A tryptophan, bulky and aromatic, lies on one of the strands that form the binding site of the target, a bacterial RAMP superfamily protein. Against this site is set a minibinder of 69 residues. All structures and binding effects described here are model predictions, and experiments might show otherwise.

The target sequence, possibly a single domain of the protein, is: MSWNVYRLVYQAKSPIHIGWHTLGYINLTRYYIPGRTMWGAFVANLTRTYGDKGIEDYKTFEVLLTKDVLVSYFYPALEPEKPMLPKFTSGGLFYGDLPAHAFERQFVKSFGQTAVAPGSNTAQDQSIHESEYIAPVIKAEDGSQSQVYFVGYVFINDHAGINGKPVGWEGNSINLKRAVSEIFVGGDRTYGWGRLVIDDRFTEANPTKFFNAMEFLPSDDKSLVWFPGDIPGPIPAHVSVSSGLALKGDIEPLAGREWSARGPGQTIVSLNNTLCWMPGSILTEDQPQKRTFAIGSCGILTSGADDVSEPSQP

The starting design is: DEERREFARSAARAIVQLVDPNHRAVDLGFEYRGKPVALYEEIRGDLNDPADREALFERIYRELLEKLR

Structure prediction before any mutation:
Amino acid sequence: MSWNVYRLVYQAKSPIHIGWHTLGYINLTRYYIPGRTMWGAFVANLTRTYGDKGIEDYKTFEVLLTKDVLVSYFYPALEPEKPMLPKFTSGGLFYGDLPAHAFERQFVKSFGQTAVAPGSNTAQDQSIHESEYIAPVIKAEDGSQSQVYFVGYVFINDHAGINGKPVGWEGNSINLKRAVSEIFVGGDRTYGWGRLVIDDRFTEANPTKFFNAMEFLPSDDKSLVWFPGDIPGPIPAHVSVSSGLALKGDIEPLAGREWSARGPGQTIVSLNNTLCWMPGSILTEDQPQKRTFAIGSCGILTSGADDVSEPSQP
Amino acid sequence: DEERREFARSAARAIVQLVDPNHRAVDLGFEYRGKPVALYEEIRGDLNDPADREALFERIYRELLEKLR
């Protein structure tokens, strides 16, 4: 089984809000785009571009994006070659070379809204709501502007197809590039937020590295990656706790319904294996340079195959 | 043992951070080192009150410490 891998670079064209949790009246944003969010945008756009049967087409594209097309996490960058990856350190959480507070100051803004009850002589108890967002353009003190990019990967199986029609990045009957060159992610779309447009100048077919920190295995199995060398880097995705990997960082439940407005529940419920190490967690194993990871649906990393690396001669 | 405590503390903190006024319970399942773990906690009190948040954190933390043994 073989995979074609594409490194994709999107320009942010409007504020990006990836719902996380609320602090008081402020809806916090994640500082990266999880694979589940990219997955949802890809399924929706494939359905819109190639579907003609409504809900059945959506389910068909859901299956495709679970098995034969995989999407990684996407991370912000000012230079497309240098995505700002999370890393848990003894000095706290970093994004690229920036401590979290410096990243927040440069990239994260807030938008507030206030409602006043009609016909009242006094302000009622308002729900003053602020939403954090990642700015699509960064202004320097000298007035210059820098485009914010989001960088990640898509994996397309050689056998990917729908109803006998092959699926590929370009040149196939189902043309993924056509469907996902413009996508909308995250929340607050009533304000036109979440717009990402691919910058095809930076599309790279069959890269050798995953986020400049992990390498694809020497085999043809591009869905597996490993850490080269003696010093483990940060893992650029959620890693399921059920994988059994020894990591250091923070842990959170991935409550998919908590990210969308589709299913307000009174119970915080995680799907099986959705308690995860946060992106930026670091391996604590004795021999991390031999550690392999498999890229799953929605970009969550799990333990790779143990028999891929032969440790010694018989 | 220190690793188990750190895991339980980080998980409990993150779960409490997710809770809002509409939540009534936490119901999570996962595997820890090959063992299935089920975490269920009812949410009580006023979670705008720091004491009630701390009580929820403590209940989740202690349940995890016991179940991750």

At the outset, the binder's first helix lays F7 against target V241, I251, L275 and W277, and L18 against target H21, P253 and I268. Its first strand pairs with the target backbone at Q266 and I268. Each trial alters the working design, meaning the best design so far, and is judged against it. Substitutions are always in the binder.

Trial 1 combines I15V in the helix with G29L in the strand. I15 rests on target P253, while G29 only grazes target S270 and N273. Scoring of the pair against the target places it below the working design in predicted binding. No reliable pose emerges, so contacts cannot explain the loss, and the starting design is retained.

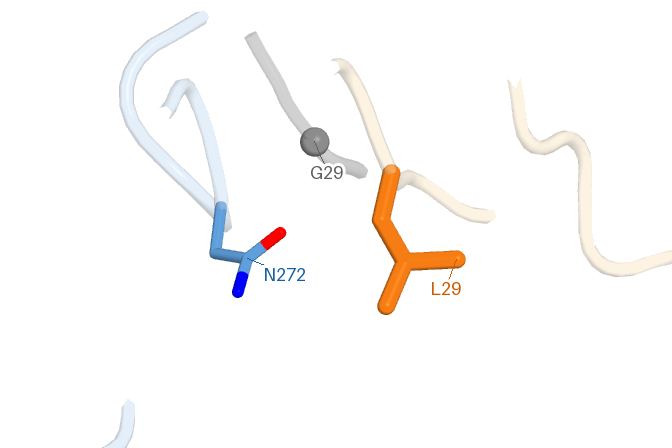
G29L is shown beside target N272, with the old residue in gray, the new side chain in orange and the target in blue. In every panel, a dashed line is a polar contact in that particular model; the description keeps to bonds found in a majority of the models.

Trial 2 makes S10R, L18I, H23D and D27E. In the helix, S10 hydrogen-bonds to the backbone of target I251 and L18 touches target H21, P253 and I268. Loop residue H23 lies against target Q266 and I268, and strand residue D27 pairs with the latter's backbone. With these substitutions, the binder is predicted to hold the target more firmly. R10 now bonds to the backbone of target G249, I18 gives up target H21 but makes a backbone hydrogen bond to target R257, and D23 forms a salt bridge with that arginine. E27 extends the strand pairing to target S270. The added polar contacts may account for the gain, although no substitution is isolated, and all four are carried forward.

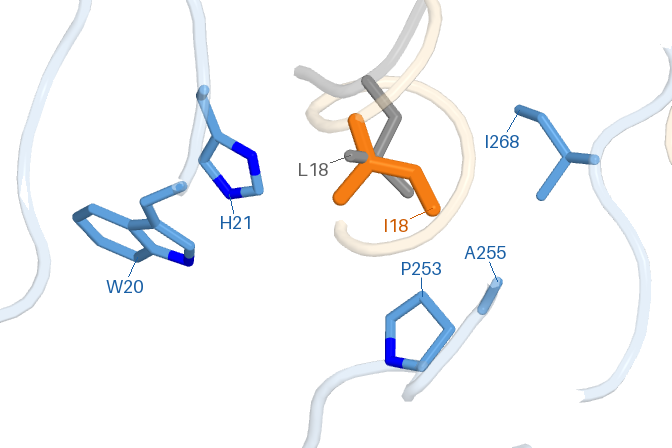
L18I is shown among target W20, H21, P253, A255 and I268.

Trial 3 makes A11V and I18F in the helix. A11 scarcely reaches target I251 and L275, and I18 sits against target P253 and I268. This variant is expected to bind the target more avidly than the working design. V11 meets target L275, and F18 spreads across target P253, A255, V269 and L271. The pose also shifts: the strand pairing slides by one residue, so that A25 pairs with target T267 and V269, and E27 with target V269 and L271. In this arrangement D20 and D23 both form salt bridges with target R262. The larger nonpolar side chains plausibly fill the surface better, and both are kept.

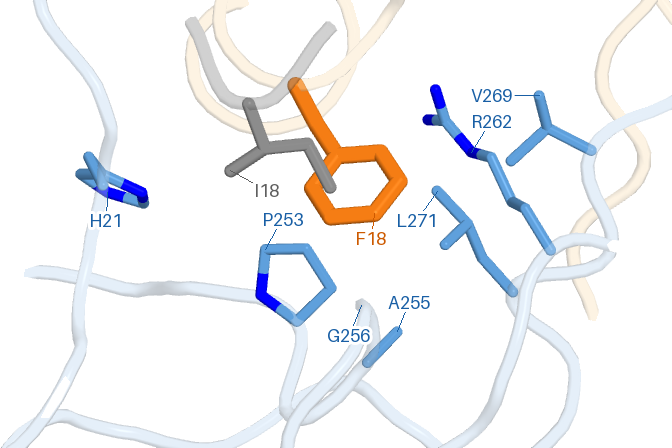
I18F is shown with target residues including P253, A255, V269 and L271.

Trial 4 introduces F7I, R10Q, I15W and E27L. F7 covers target V241, I251 and W277, R10 engages target G249 and D250, I15 brushes target L271, and E27 adds a hydrogen bond with target S270 to its strand pairing. The prediction places this variant far below the working design. It yields no dependable pose. Losing an aromatic contact and a salt bridge together could be responsible, as could the bulk of the new tryptophan.

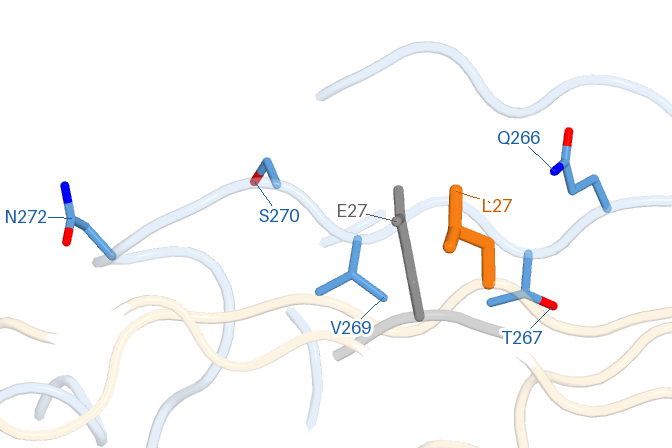
E27L is shown near target Q266, T267, V269, S270 and N272.

Trial 5 makes E27D, G29P and E31V in the strand, and L56F in the second helix. Through their backbones, E27 bonds to target V269 and L271, G29 to target N272 and N273, and E31 to target S242, whereas L56 has no lasting target contact. With these changes, the modelled binder holds the target far less firmly. The pose shifts, D27 pairs with target I268, P29 merely leans on target S270, and F18 loses target V269 and L271. V31 preserves the contacts of E31, and F56 stays clear of the target. Proline has no amide hydrogen to donate, so disrupted strand pairing is a reasonable, though unisolated, explanation.

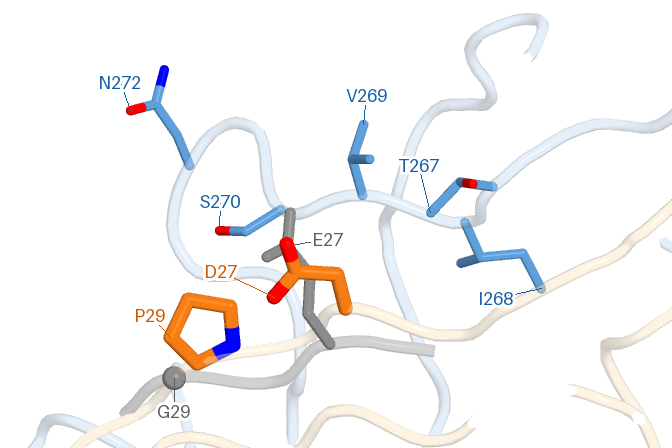
E27D and G29P are shown along target T267, I268, V269, S270 and N272.

Trial 6 combines R10Y, F18W, D20P and A25P. R10 and loop residue D20 form salt bridges with target D250 and R262 respectively, F18 occupies the patch around target P253, and A25 pairs with target T267 and V269. The variant is expected to bind far less avidly than the working design. The model cannot place it with confidence. Two charges disappear and a proline enters the paired strand, any of which might destabilize the complex.

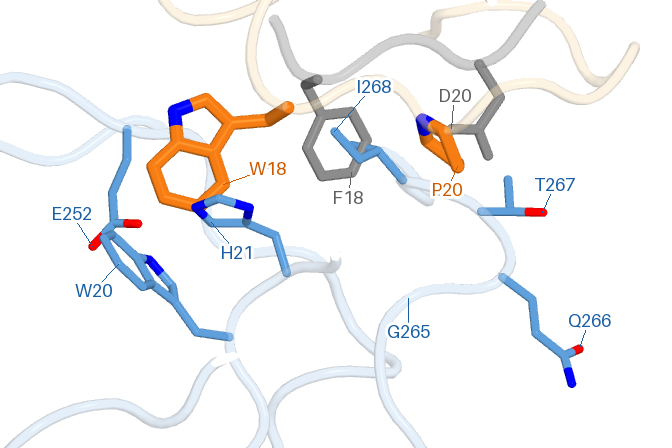
F18W and D20P are shown with target residues including W20, H21, E252 and Q266.

Trial 7 makes F18M and D23Y. F18 contacts target P253, A255, V269 and L271, while D23 bridges to target R262 and touches target V269. Computed binding falls below that of the working design. M18 reaches only target P253 and I268, and Y23 lies along target Q266, T267 and I268 without a salt bridge. The tyrosine's new packing apparently fails to make up for the ring lost at position 18, the lost charge, or both.

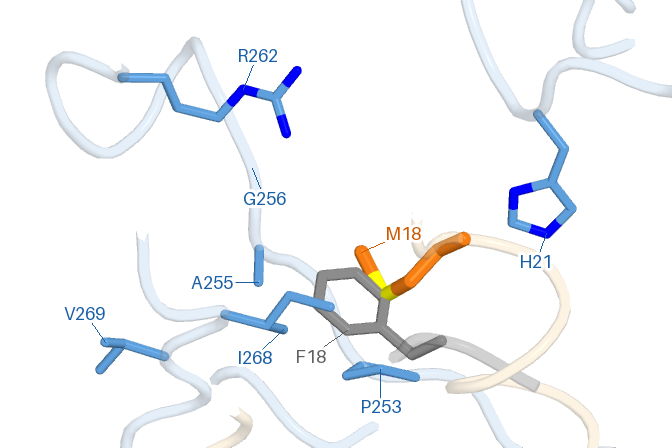
F18M is shown with target residues including P253, A255, I268 and V269.

Trial 8 places R10P and I15S in the helix, where R10 bonds to target G249 and D250 and I15 lightly touches target L271. With this pair, the binder is predicted to hold the target much less firmly. No trustworthy pose results. Proline removes the arginine's charge and probably distorts the helix, though the polar serine may also contribute.

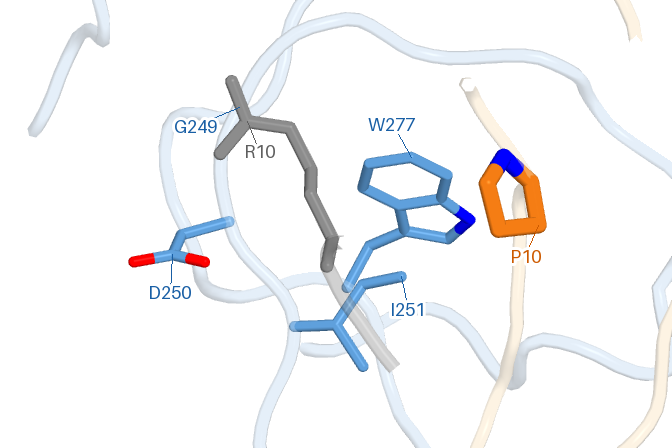
R10P, laid onto the earlier design's pose, is shown with target G249, D250, I251 and W277.

Trial 9 makes I15V and L28V. I15 is at the edge of contact with target L271, and strand residue L28 rests on target L271 and L275. This variant is predicted to bind more avidly than the working design. V15 now packs against target L271, whereas V28 only skims target L271, N272 and L275. Trimming both side chains may let the binder settle around that first leucine, but the contacts offer no clear explanation. Both substitutions are carried forward. I15V also appears in the unfavorable trial 1, with another partner and another pose, which shows how little a combined result says about one member.

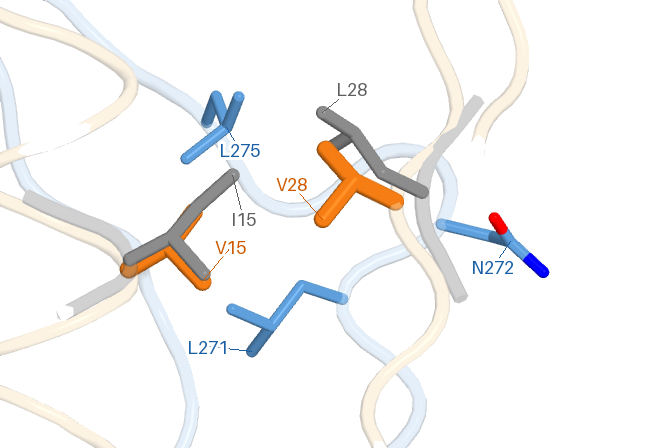
L28V and I15V are shown around target L271, N272 and L275.

Trial 10 introduces R10V, F18N, E27H and F30L. R10 contacts target G249, D250 and I251, F18 covers its nonpolar patch, E27 pairs with target V269 and L271, and strand residue F30 lies on target V241 and L275. Scoring puts the variant's predicted binding far below that of the working design. Its pose is uncertain, but removing two aromatic rings and a salt bridge presumably weakens several parts of the interface at once.

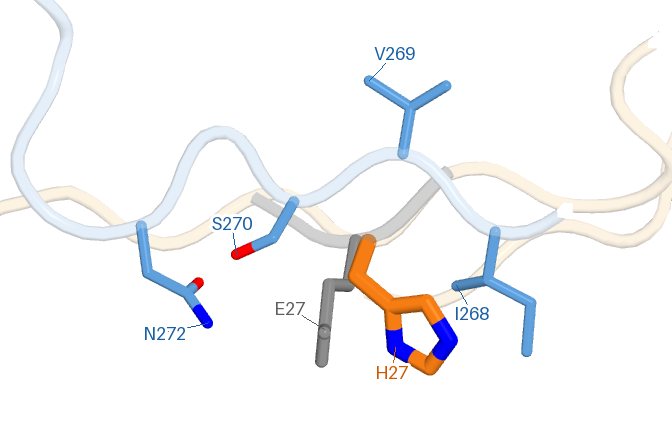
E27H, laid onto the earlier design's pose, is shown with target I268, V269, S270 and N272.

Trial 11 pairs F18S with R24L. F18 spans target P253, A255, V269 and L271, and loop residue R24 shares a backbone hydrogen bond with target T267. With these substitutions, the binder is expected to hold the target less firmly. S18 retains only target L271, while L24 keeps the backbone bond and adds packing against target T267. Minor contacts are gained at R10 and E27, so the vacated nonpolar patch seems the likeliest cause.

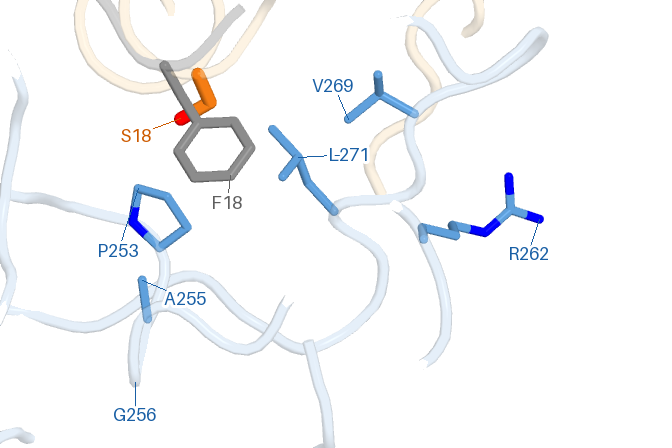
F18S is shown with target P253, A255, G256, R262, V269 and L271.

Trial 12 makes D20Y and F30K. D20 pairs its charge with target R262, and F30 sits against target V241 and L275. The variant is predicted to bind far less avidly than the working design. No settled pose is found. Tyrosine cannot keep the salt bridge, and lysine brings a charge to a hydrophobic surface, so either could be costly.

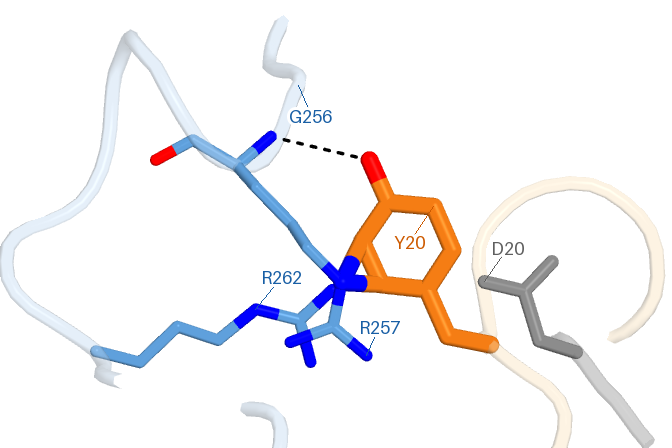
D20Y is shown beside target G256, R257 and R262.

Trial 13 makes V15E and F18I. Both original residues touch target L271, and F18 also reaches target P253, A255 and V269. The prediction ranks the pair far below the working design. The complex cannot be modelled reliably. Since isoleucine at position 18 is compatible with the earlier pose of trial 2, suspicion falls on a carboxylate beside target L271, perhaps compounded by loss of the ring.

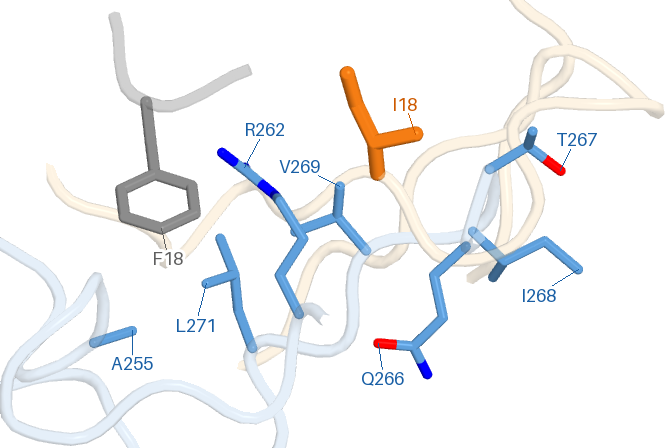
F18I, laid onto the earlier design's pose, is shown with target residues including A255, V269 and L271.

Trial 14 combines R10Q and G29Q. R10 contacts target G249, D250 and I251, and the G29 backbone bonds to target N272 and N273. With two glutamines, the modelled binder holds the target less firmly. Q10 keeps target G249 and I251 but loses the salt bridge to target D250, which binder R13 takes up. Q29 preserves its backbone bonds and adds packing on target N272. The contacts therefore explain little, though a preference for arginine at position 10 or glycine at position 29 would fit.

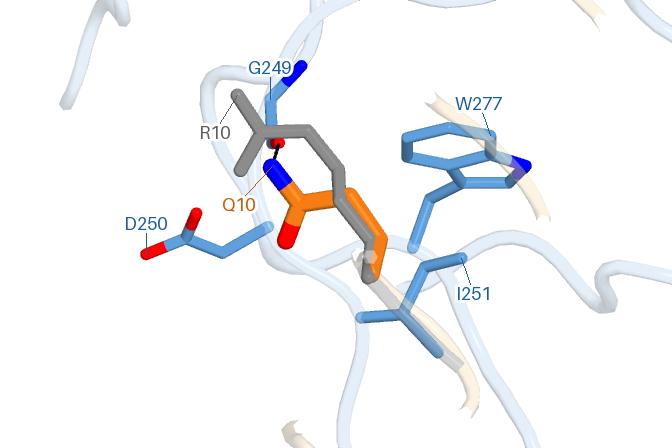
R10Q is shown with target G249, D250, I251 and W277.

The best design overall is that of trial 9, which is predicted to bind far better than the start. It carries S10R, A11V, I15V, L18F, H23D, D27E and L28V.

Its sequence is: DEERREFARRVARAVVQFVDPNDRAVEVGFEYRGKPVALYEEIRGDLNDPADREALFERIYRELLEKLR

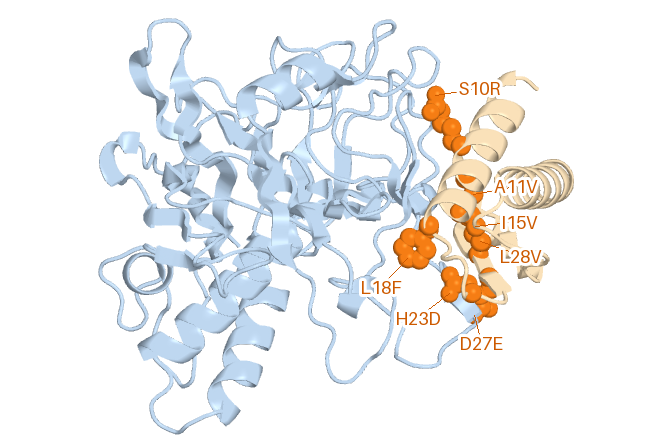
The whole final complex is shown with the target in pale blue, the binder in pale orange and the side chains that differ from the start as orange spheres.

The predictions favor a binder that joins a hydrophobic face to a paired strand, although every preference is inferred from combined substitutions. Phenylalanine suits binder position 18, over target P253, A255, V269 and L271, and positions 7 and 30, beside target V241. Compact valines suit positions 11, 15 and 28. Charges are favored where they meet a partner, with arginine at 10 facing target D250 and aspartates at 20 and 23 facing target R262. Binder positions 24, 25, 27 and 29 need backbones free to hydrogen-bond along target T267 to N273, with glycine retained at 29. The changes to avoid, on these predictions, are prolines in the contacting helix or strand, loss of the aromatic rings or salt bridges, and polar or charged side chains at positions 15, 18 and 30.